# Reading a minibinder's interface with a thioredoxin domain-containing protein

Target, a thioredoxin domain-containing protein: MKYLVTTLLFLLSTASTTIPNLEERPNLCNDDICVIQFNAGFNAANEVKWLNNLTDCSTATVDIMEDPSLPQDYKIVVVPTILILEDGAEVARFQANIMMSMEATQQEVQESIDEIIMSKF

Starting binder, 93 residues: SHKALEILERIMDILFEELDERGEDKVLEELQKLWDKFVKDHKEPSVKDVMDFLEEVEDLFEDNDLDELVEFIRKSMKFVKHLFKDEDESDNN

Predicted structure:
């Protein structure tokens, strides 16, 4: 038996929460599609370097140790974590492995952005 | 704190998936027992309750020589403590 049952339900119940704290940080998300890397100073060596190569989105990096409100609201538990937000609402996430290194590639994240854009049409 | 519980639930998802990928079926079963007991015993756990549970999980992984998971749990505990520092101080006082 797989042991993932109870936690999957909470992703759906909190997805409708447009996070008010983004309104207080206008420089963080400037476009309809916003890609945020959550990382920490202790994990700087594993920071995703290709974030700014992504297209059709705004990008930002948040230090979870400097700003705990966003990590709490988006339930960030491992760094780096990349969120894709559409109008402030989480529509995708890519989490690091337990060694705190991102396995998702630029291509995988960009394909997710492109799919979100294509679904609007 | 319900936010601390939600963070813990995501940590548990990561741990269950990792143990399954490694084929650590016995440890996975023991972790499930710890989790079921915790959820039954705590409807709205404090940050301290979450930290105490993570210590139990750390001990489980140490007893089974899962060093990478031990390090992950230690980092997770430091992260939770920092993230909920104000709540932890309130609950402990």
């Amino acid at each position: 038996m797989k042991y993932l049952v109870t936690t999957l339900l909470f992703l759906l119940s909190t997805a409708s929460t447009t996070i008010p704290n983004l309104e207080e940080r206008p420089n963080l998300c400037n476009d309809d599609i916003c890609v945020i890397q959550f990382n920490a100073g202790f994990n700087a060596a594993n920071e995703v370097k290709w974030l700014n190569n992504l297209t059709d989105c705004s990008t930002a990096t948040v230090d979870i140790m400097e700003d705990p409100s966003l990590p709490q609201d988006y339930k960030i538990v491992v760094v780096p974590t990349i969120l894709i937000l559409e109008d402030g609402a989480e529509v995708a996430r890519f989490q690091a492995n337990i060694m705190m290194s991102m396995e998702a590639t630029q291509q995988e994240v960009q394909e997710s952005i492109d799919e979100i854009i294509m679904s609007k049409f | 704190s319900h936010k601390a519980l939600e963070i813990l639930e995501r940590i548990m998802d990561i741990l269950f998936e990792e143990l399954d990928e490694r084929g650590e079926d016995k440890v996975l079963e023991e972790l499930q027992k710890l989790w079921d007991k915790f959820v039954k015993d705590h409807k709205e756990p404090s940050v301290k309750d979450v930290m105490d549970f993570l210590e139990e999980v750390e001990d489980l992984f140490e007893d089974n020589d899962l060093d990478e998971l031990v390090e992950f749990i230690r980092k997770s505990m430091k992260f939770v403590k920092h993230l909920f520092k104000d709540e932890d101080e309130s609950d402990n006082n």

The binder meets the target mainly through its helices 1 and 4. Helix 1 lies along target K75, V77 and V78, with salt bridges to D73 and K75. Helix 4 runs from the target loop holding I98, M99 and M100 past I64 and M65 to helical Q72. Every structure and binding outcome here is computed; none was measured.

## K3L+E9T+R22V+Q32Y

Q: What follows from replacing four polar residues in binder helices 1 and 2?

A: The variant is predicted to be neutral and is not kept. Binder L3 still touches target Q72 but cannot keep lysine's salt bridge to D73. The pose shifts, and binder H82 gains a hydrogen bond to the target I64 backbone, possibly compensating.

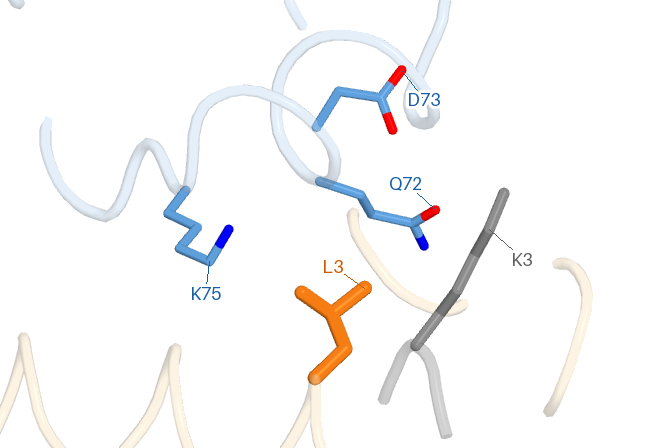
Binder K3L beside target Q72, D73 and K75, with the old side chain gray, the new one orange and target residues blue. These views use one predicted model apiece and draw its polar contacts as dashes; only those that persist from model to model count as bonds in the text.

## I11T+V80R

Q: How do polar side chains fare at these positions in helices 1 and 4?

A: Computed binding goes up, making this the best design so far. Binder T11 touches target V77 as isoleucine did, and position 80 has no lasting target contact either way. The pose shifts and binder I14 leaves target V78; these contacts do not explain the gain.

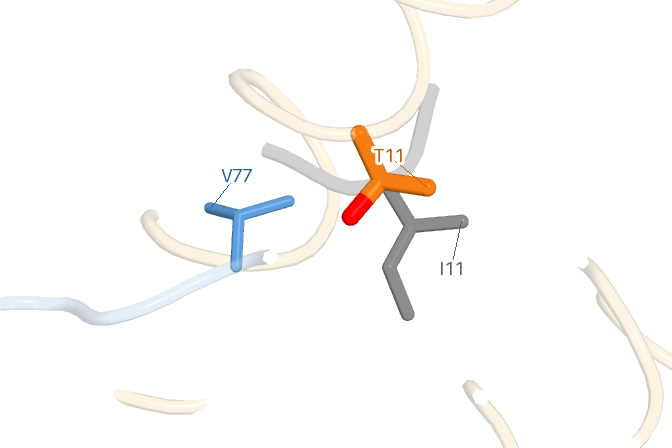
Binder I11T beside target V77.

## E6L+F16V+E18M+H82I

Q: What if all four positions take aliphatic side chains?

A: The variant is far less likely to bind, by the model, and has no reliable placement. Binder E6 had formed a salt bridge with target K75, and binder H82 a hydrogen bond to the target M65 backbone. Leucine and isoleucine side chains can supply neither, which may contribute.

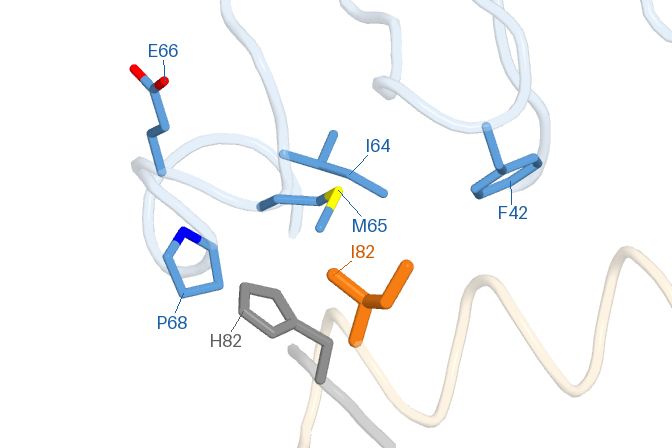
Binder H82I near target I64, M65 and P68.

## L28G+F84M

Q: What do glycine in helix 2 and methionine in helix 4 do?

A: The pair is predicted to be harmless, but is not adopted. Binder position 28 has no stable target contact. Binder M84 only grazes target Q72, where phenylalanine rested, suggesting that this contact matters little.

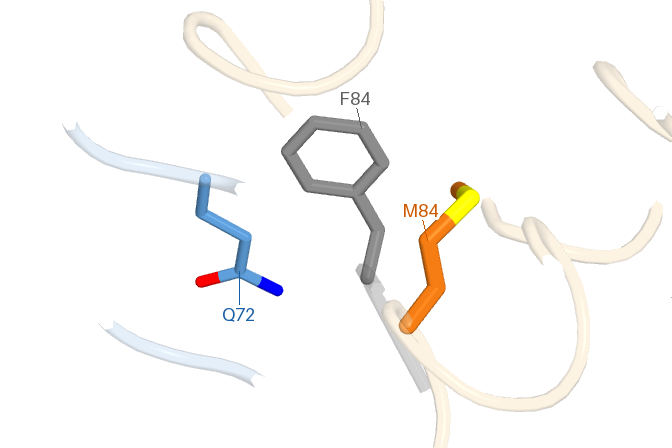
Binder F84M beside target Q72.

## L83M

Q: Does swapping leucine for methionine in helix 4 matter?

A: It is predicted to stabilize the complex and is carried forward. Binder M83 keeps the packing against target P71 and Q72 and the backbone hydrogen bond to Q72, while losing P68. Its flexible, unbranched chain may fit this helical surface more comfortably.

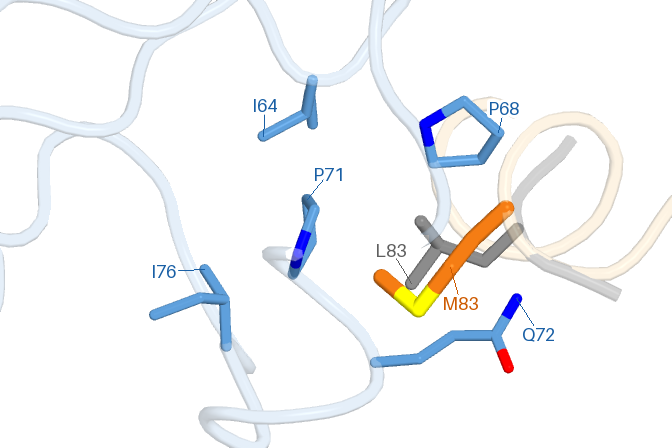
Binder L83M near target P68, P71 and Q72.

## K75I

Q: What happens when this helix 4 lysine becomes isoleucine?

A: Computed binding goes down, so lysine stays. Both side chains touch target F42 and M100, but binder I7 loses target V77 and binder K78 loses target F42. The shorter, branched residue may seat the helices less well.

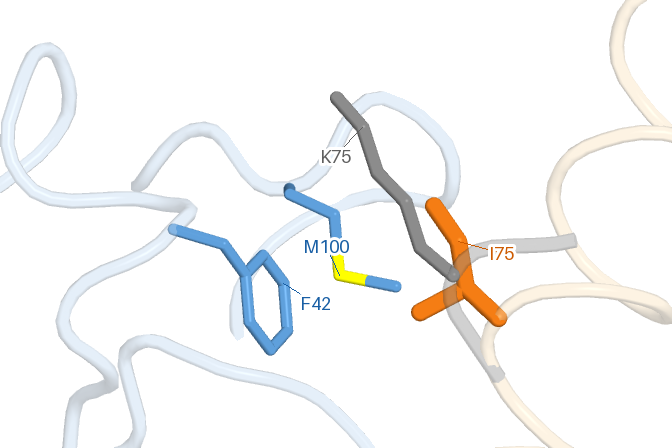
Binder K75I beside target F42 and M100.

## T11S+F72Y+K75R+F79D

Q: How does the design respond to this set, mostly in helix 4?

A: It is predicted to be highly deleterious, and the model cannot place the binder with confidence. Binder F72 had covered target V78, I98 and M100, and binder F79 target I64, I76 and V77. Burying aspartate among such nonpolar residues is a plausible cause, though not isolated.

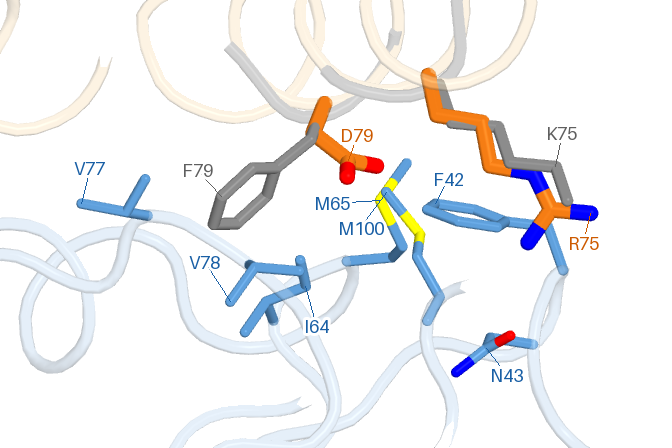
Binder F79D and K75R, laid onto the earlier pose, near target F42, I64, V77 and M100.

## F79M

Q: What about methionine alone at binder position 79?

A: The model finds this variant more likely to bind, and it becomes the best design so far. Phenylalanine touched target I64, I76 and V77; methionine keeps I64 and reaches F42, V78 and V79. A flexible chain probably follows this hydrophobic hollow better than a rigid ring.

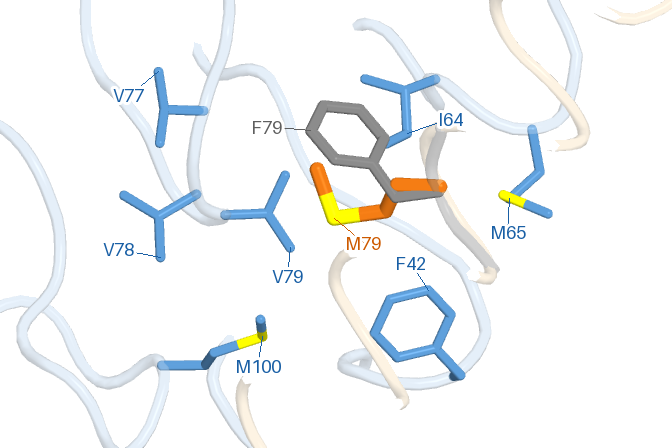
Binder F79M near target F42, I64, V78 and V79, with the old binder laid onto the new pose.

## R10H+D13R+F16T+F84V

Q: What comes of three helix 1 replacements plus one in helix 4?

A: Computed binding drops sharply, and the variant is discarded. Binder H10 retains arginine's packing on target K75 and V77, while binder V84 scarcely reaches target Q72. Positions 13 and 16 make no lasting contact. These modest changes leave the large loss unexplained.

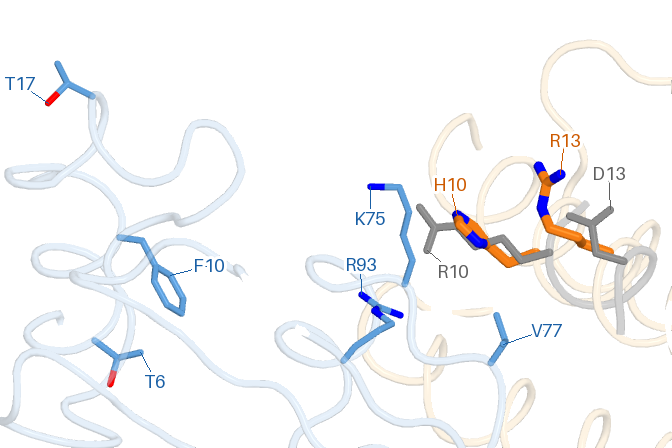
Binder R10H and D13R near target K75, V77 and R93.

## E6D+D13T+E68K+L69R

Q: What if helix 1 changes twice and helix 4 gains two positive charges?

A: This is predicted to destabilize the complex severely, leaving no dependable pose. Binder E68 and L69 had rested on target M99 and I98, a nonpolar loop that may suit arginine poorly. Shortening binder E6 could also strain its salt bridge to target K75.

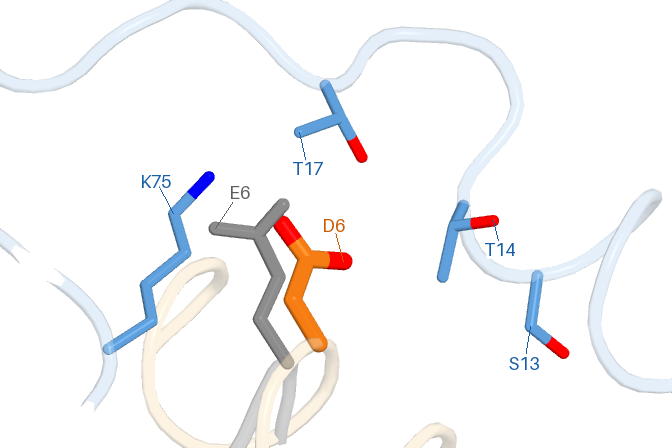
Binder E6D, laid onto the earlier pose, near target T17 and K75.

## R10E+F16N+M79Y+M83W

Q: How do two polar and two aromatic replacements combine?

A: They are predicted to be harmful and are dropped. Binder Y79 and W83 add hydrogen bonds to the backbone of target V77 and I64, respectively. However, the pose shifts, Y79 loses target V78 and V79, and binder E10 loses target K75. The rings may be too bulky.

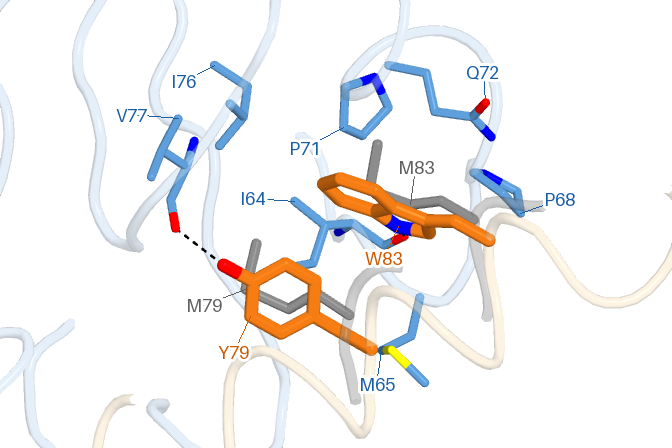
Binder M79Y and M83W near target I64, P71, Q72 and V77.

## R10V

Q: What does valine alone do at position 10 in helix 1?

A: It is predicted to be strongly deleterious, so arginine remains. Binder R10 packs against target K75 and V77, close to the like charges of K75 and R93. Valine removes that repulsion and retains only V77.

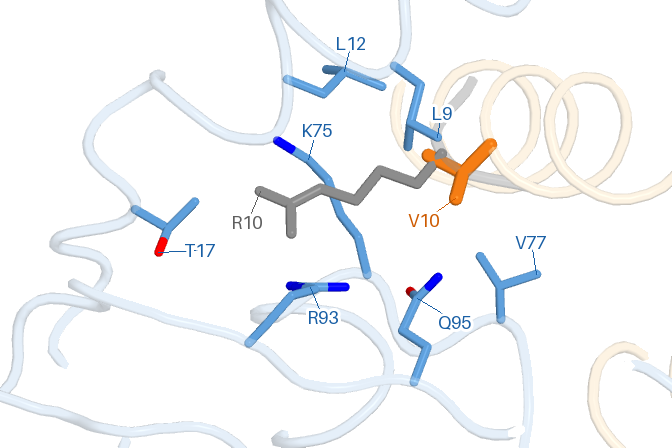
Binder R10V near target K75, V77 and R93.

## R10D

Q: And aspartate at the same position?

A: Computed binding holds about level, and the replacement is not kept. Binder D10 also touches only target V77, so contacts cannot explain why valine fares so differently. Perhaps the charged surroundings favor a polar residue.

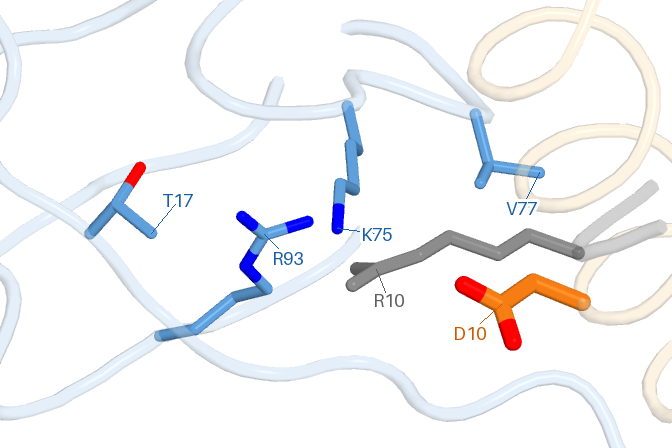
Binder R10D near target K75, V77 and R93.

## L34M

Q: Does methionine in helix 2 change anything?

A: It is predicted to be neutral, and leucine stays. Neither side chain at binder position 34 engages the target.

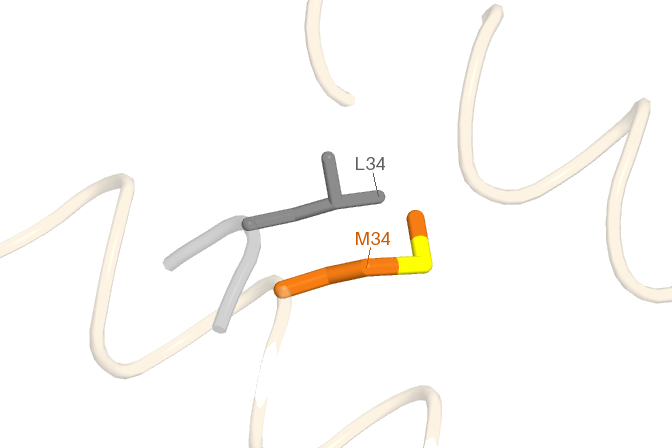
Binder L34M, with no target residue close enough to draw.

## D13K

Q: What does reversing this helix 1 charge do?

A: The variant is about as likely to bind, by the model, and is set aside. Binder position 13 has no persistent target partner with either charge.

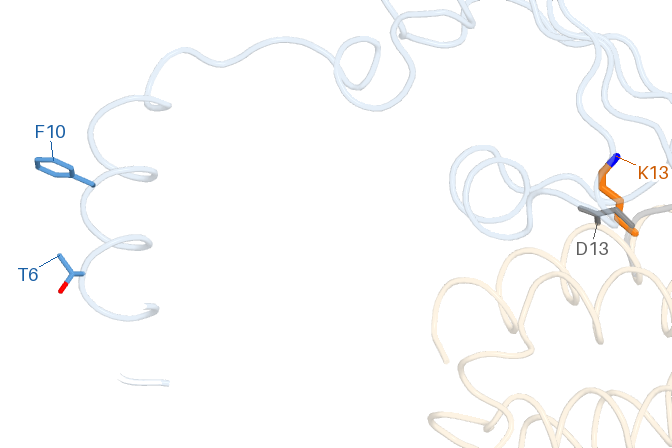
Binder D13K near target T6 and F10.

## D25E

Q: What about a longer acidic side chain in helix 2?

A: It is predicted to be harmless but is not retained. Binder position 25 stays off the interface, although binder T11 settles against target V77.

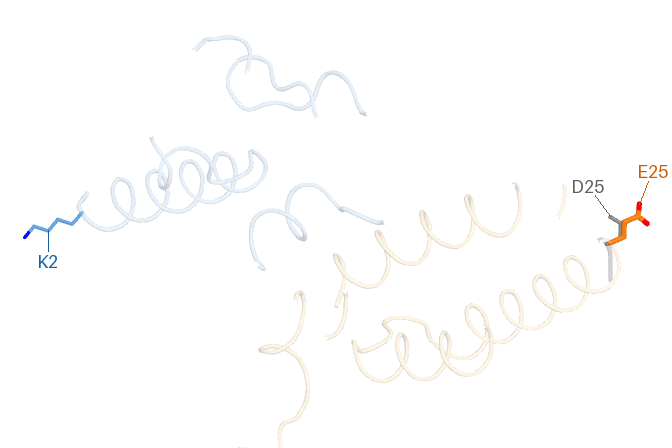
Binder D25E near target K2.

## M12H+Q32Y+K78L+M79F

Q: What happens when phenylalanine returns to position 79 with three other replacements?

A: Computed binding falls steeply, and the variant is rejected. Binder L78 keeps target F42 but loses lysine's contact with M65, while binder F79 trades target V79 for V77. Positions 12 and 32 remain unengaged. The loss fits the earlier preference for methionine, though the other replacements may contribute.

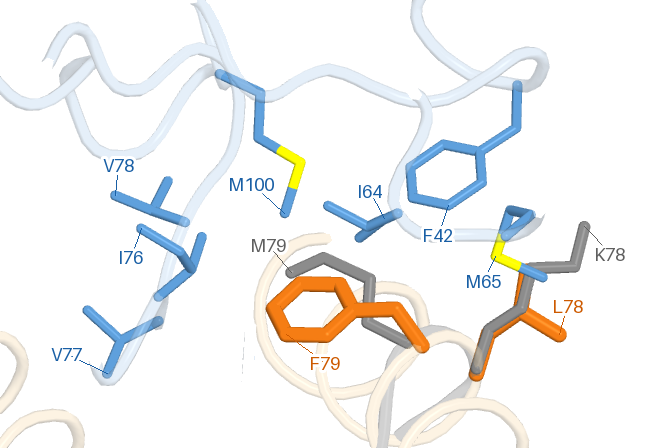
Binder M79F and K78L near target F42, I64, M65 and V77.

## I7L+I14M+V39L+H82N

Q: How do three hydrophobic swaps and an asparagine fare?

A: Together they are predicted to be beneficial, and all are carried forward. As the pose shifts, binder position 14 moves from target V77 to V78. Binder L7 keeps target K75 and V77, binder N82 preserves the hydrogen bond to the target M65 backbone, and binder L39 stays off the interface. Packing may improve, but no single replacement can be credited.

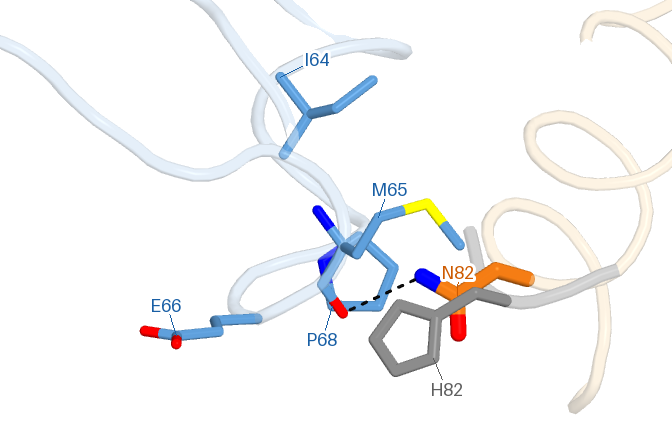
Binder H82N near target I64, M65 and P68.

## T11Y+E18F+E68F+F84E

Q: What follows from adding three aromatic rings and removing another?

A: The set is predicted to be very harmful, with no trustworthy pose, and is not kept. Binder T11, E18 and E68 had bordered target V77, I98 and M99, respectively, and binder F84 target Q72. Larger rings may crowd these spots.

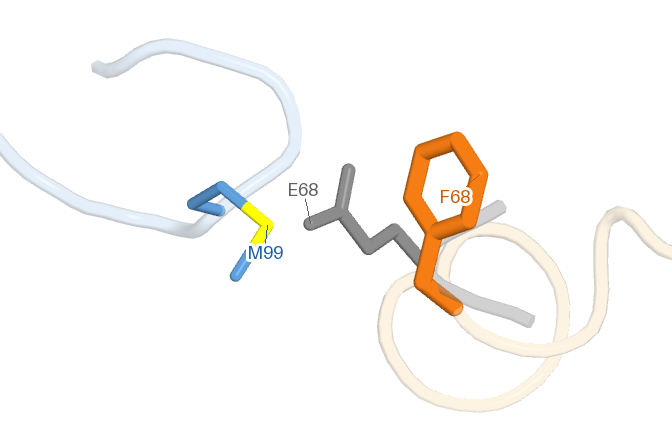
Binder E68F, laid onto the earlier pose, beside target M99.

## What this target wants

The overall best design carries I7L+I11T+I14M+V39L+F79M+V80R+H82N+L83M. It has a confidently modelled interface and is predicted to bind far better than the start.

Final binder: SHKALELLERTMDMLFEELDERGEDKVLEELQKLWDKFLKDHKEPSVKDVMDFLEEVEDLFEDNDLDELVEFIRKSMKMRKNMFKDEDESDNN

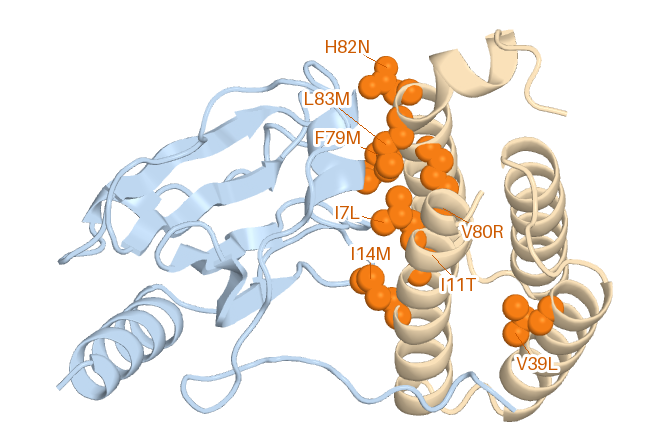
The final complex, with the target pale blue, the binder pale orange and side chains that differ from the start as orange spheres.

The predictions most clearly favor flexible methionines in binder helix 4: M79 among target F42, I64, V77 and V79, and M83 against target P71 and Q72. Binder position 75, over target F42 and M100, prefers lysine to isoleucine. The best design also keeps nonpolar binder L7, M14, L69 and F72 against target V77, V78 and I98, although none was tested alone.

Polar support comes from binder E6 and K3, paired with target K75 and D73, and from a hydrogen-bonding side chain at binder position 82 facing the target M65 backbone. Binder position 10 tolerates arginine or aspartate.

The predictions argue against valine at binder position 10 and, less certainly, against rings or charge at 79, charge at 69 and added bulk at 11, 18, 68 and 83. Single replacements at binder positions 13, 25 and 34 leave computed binding essentially unchanged.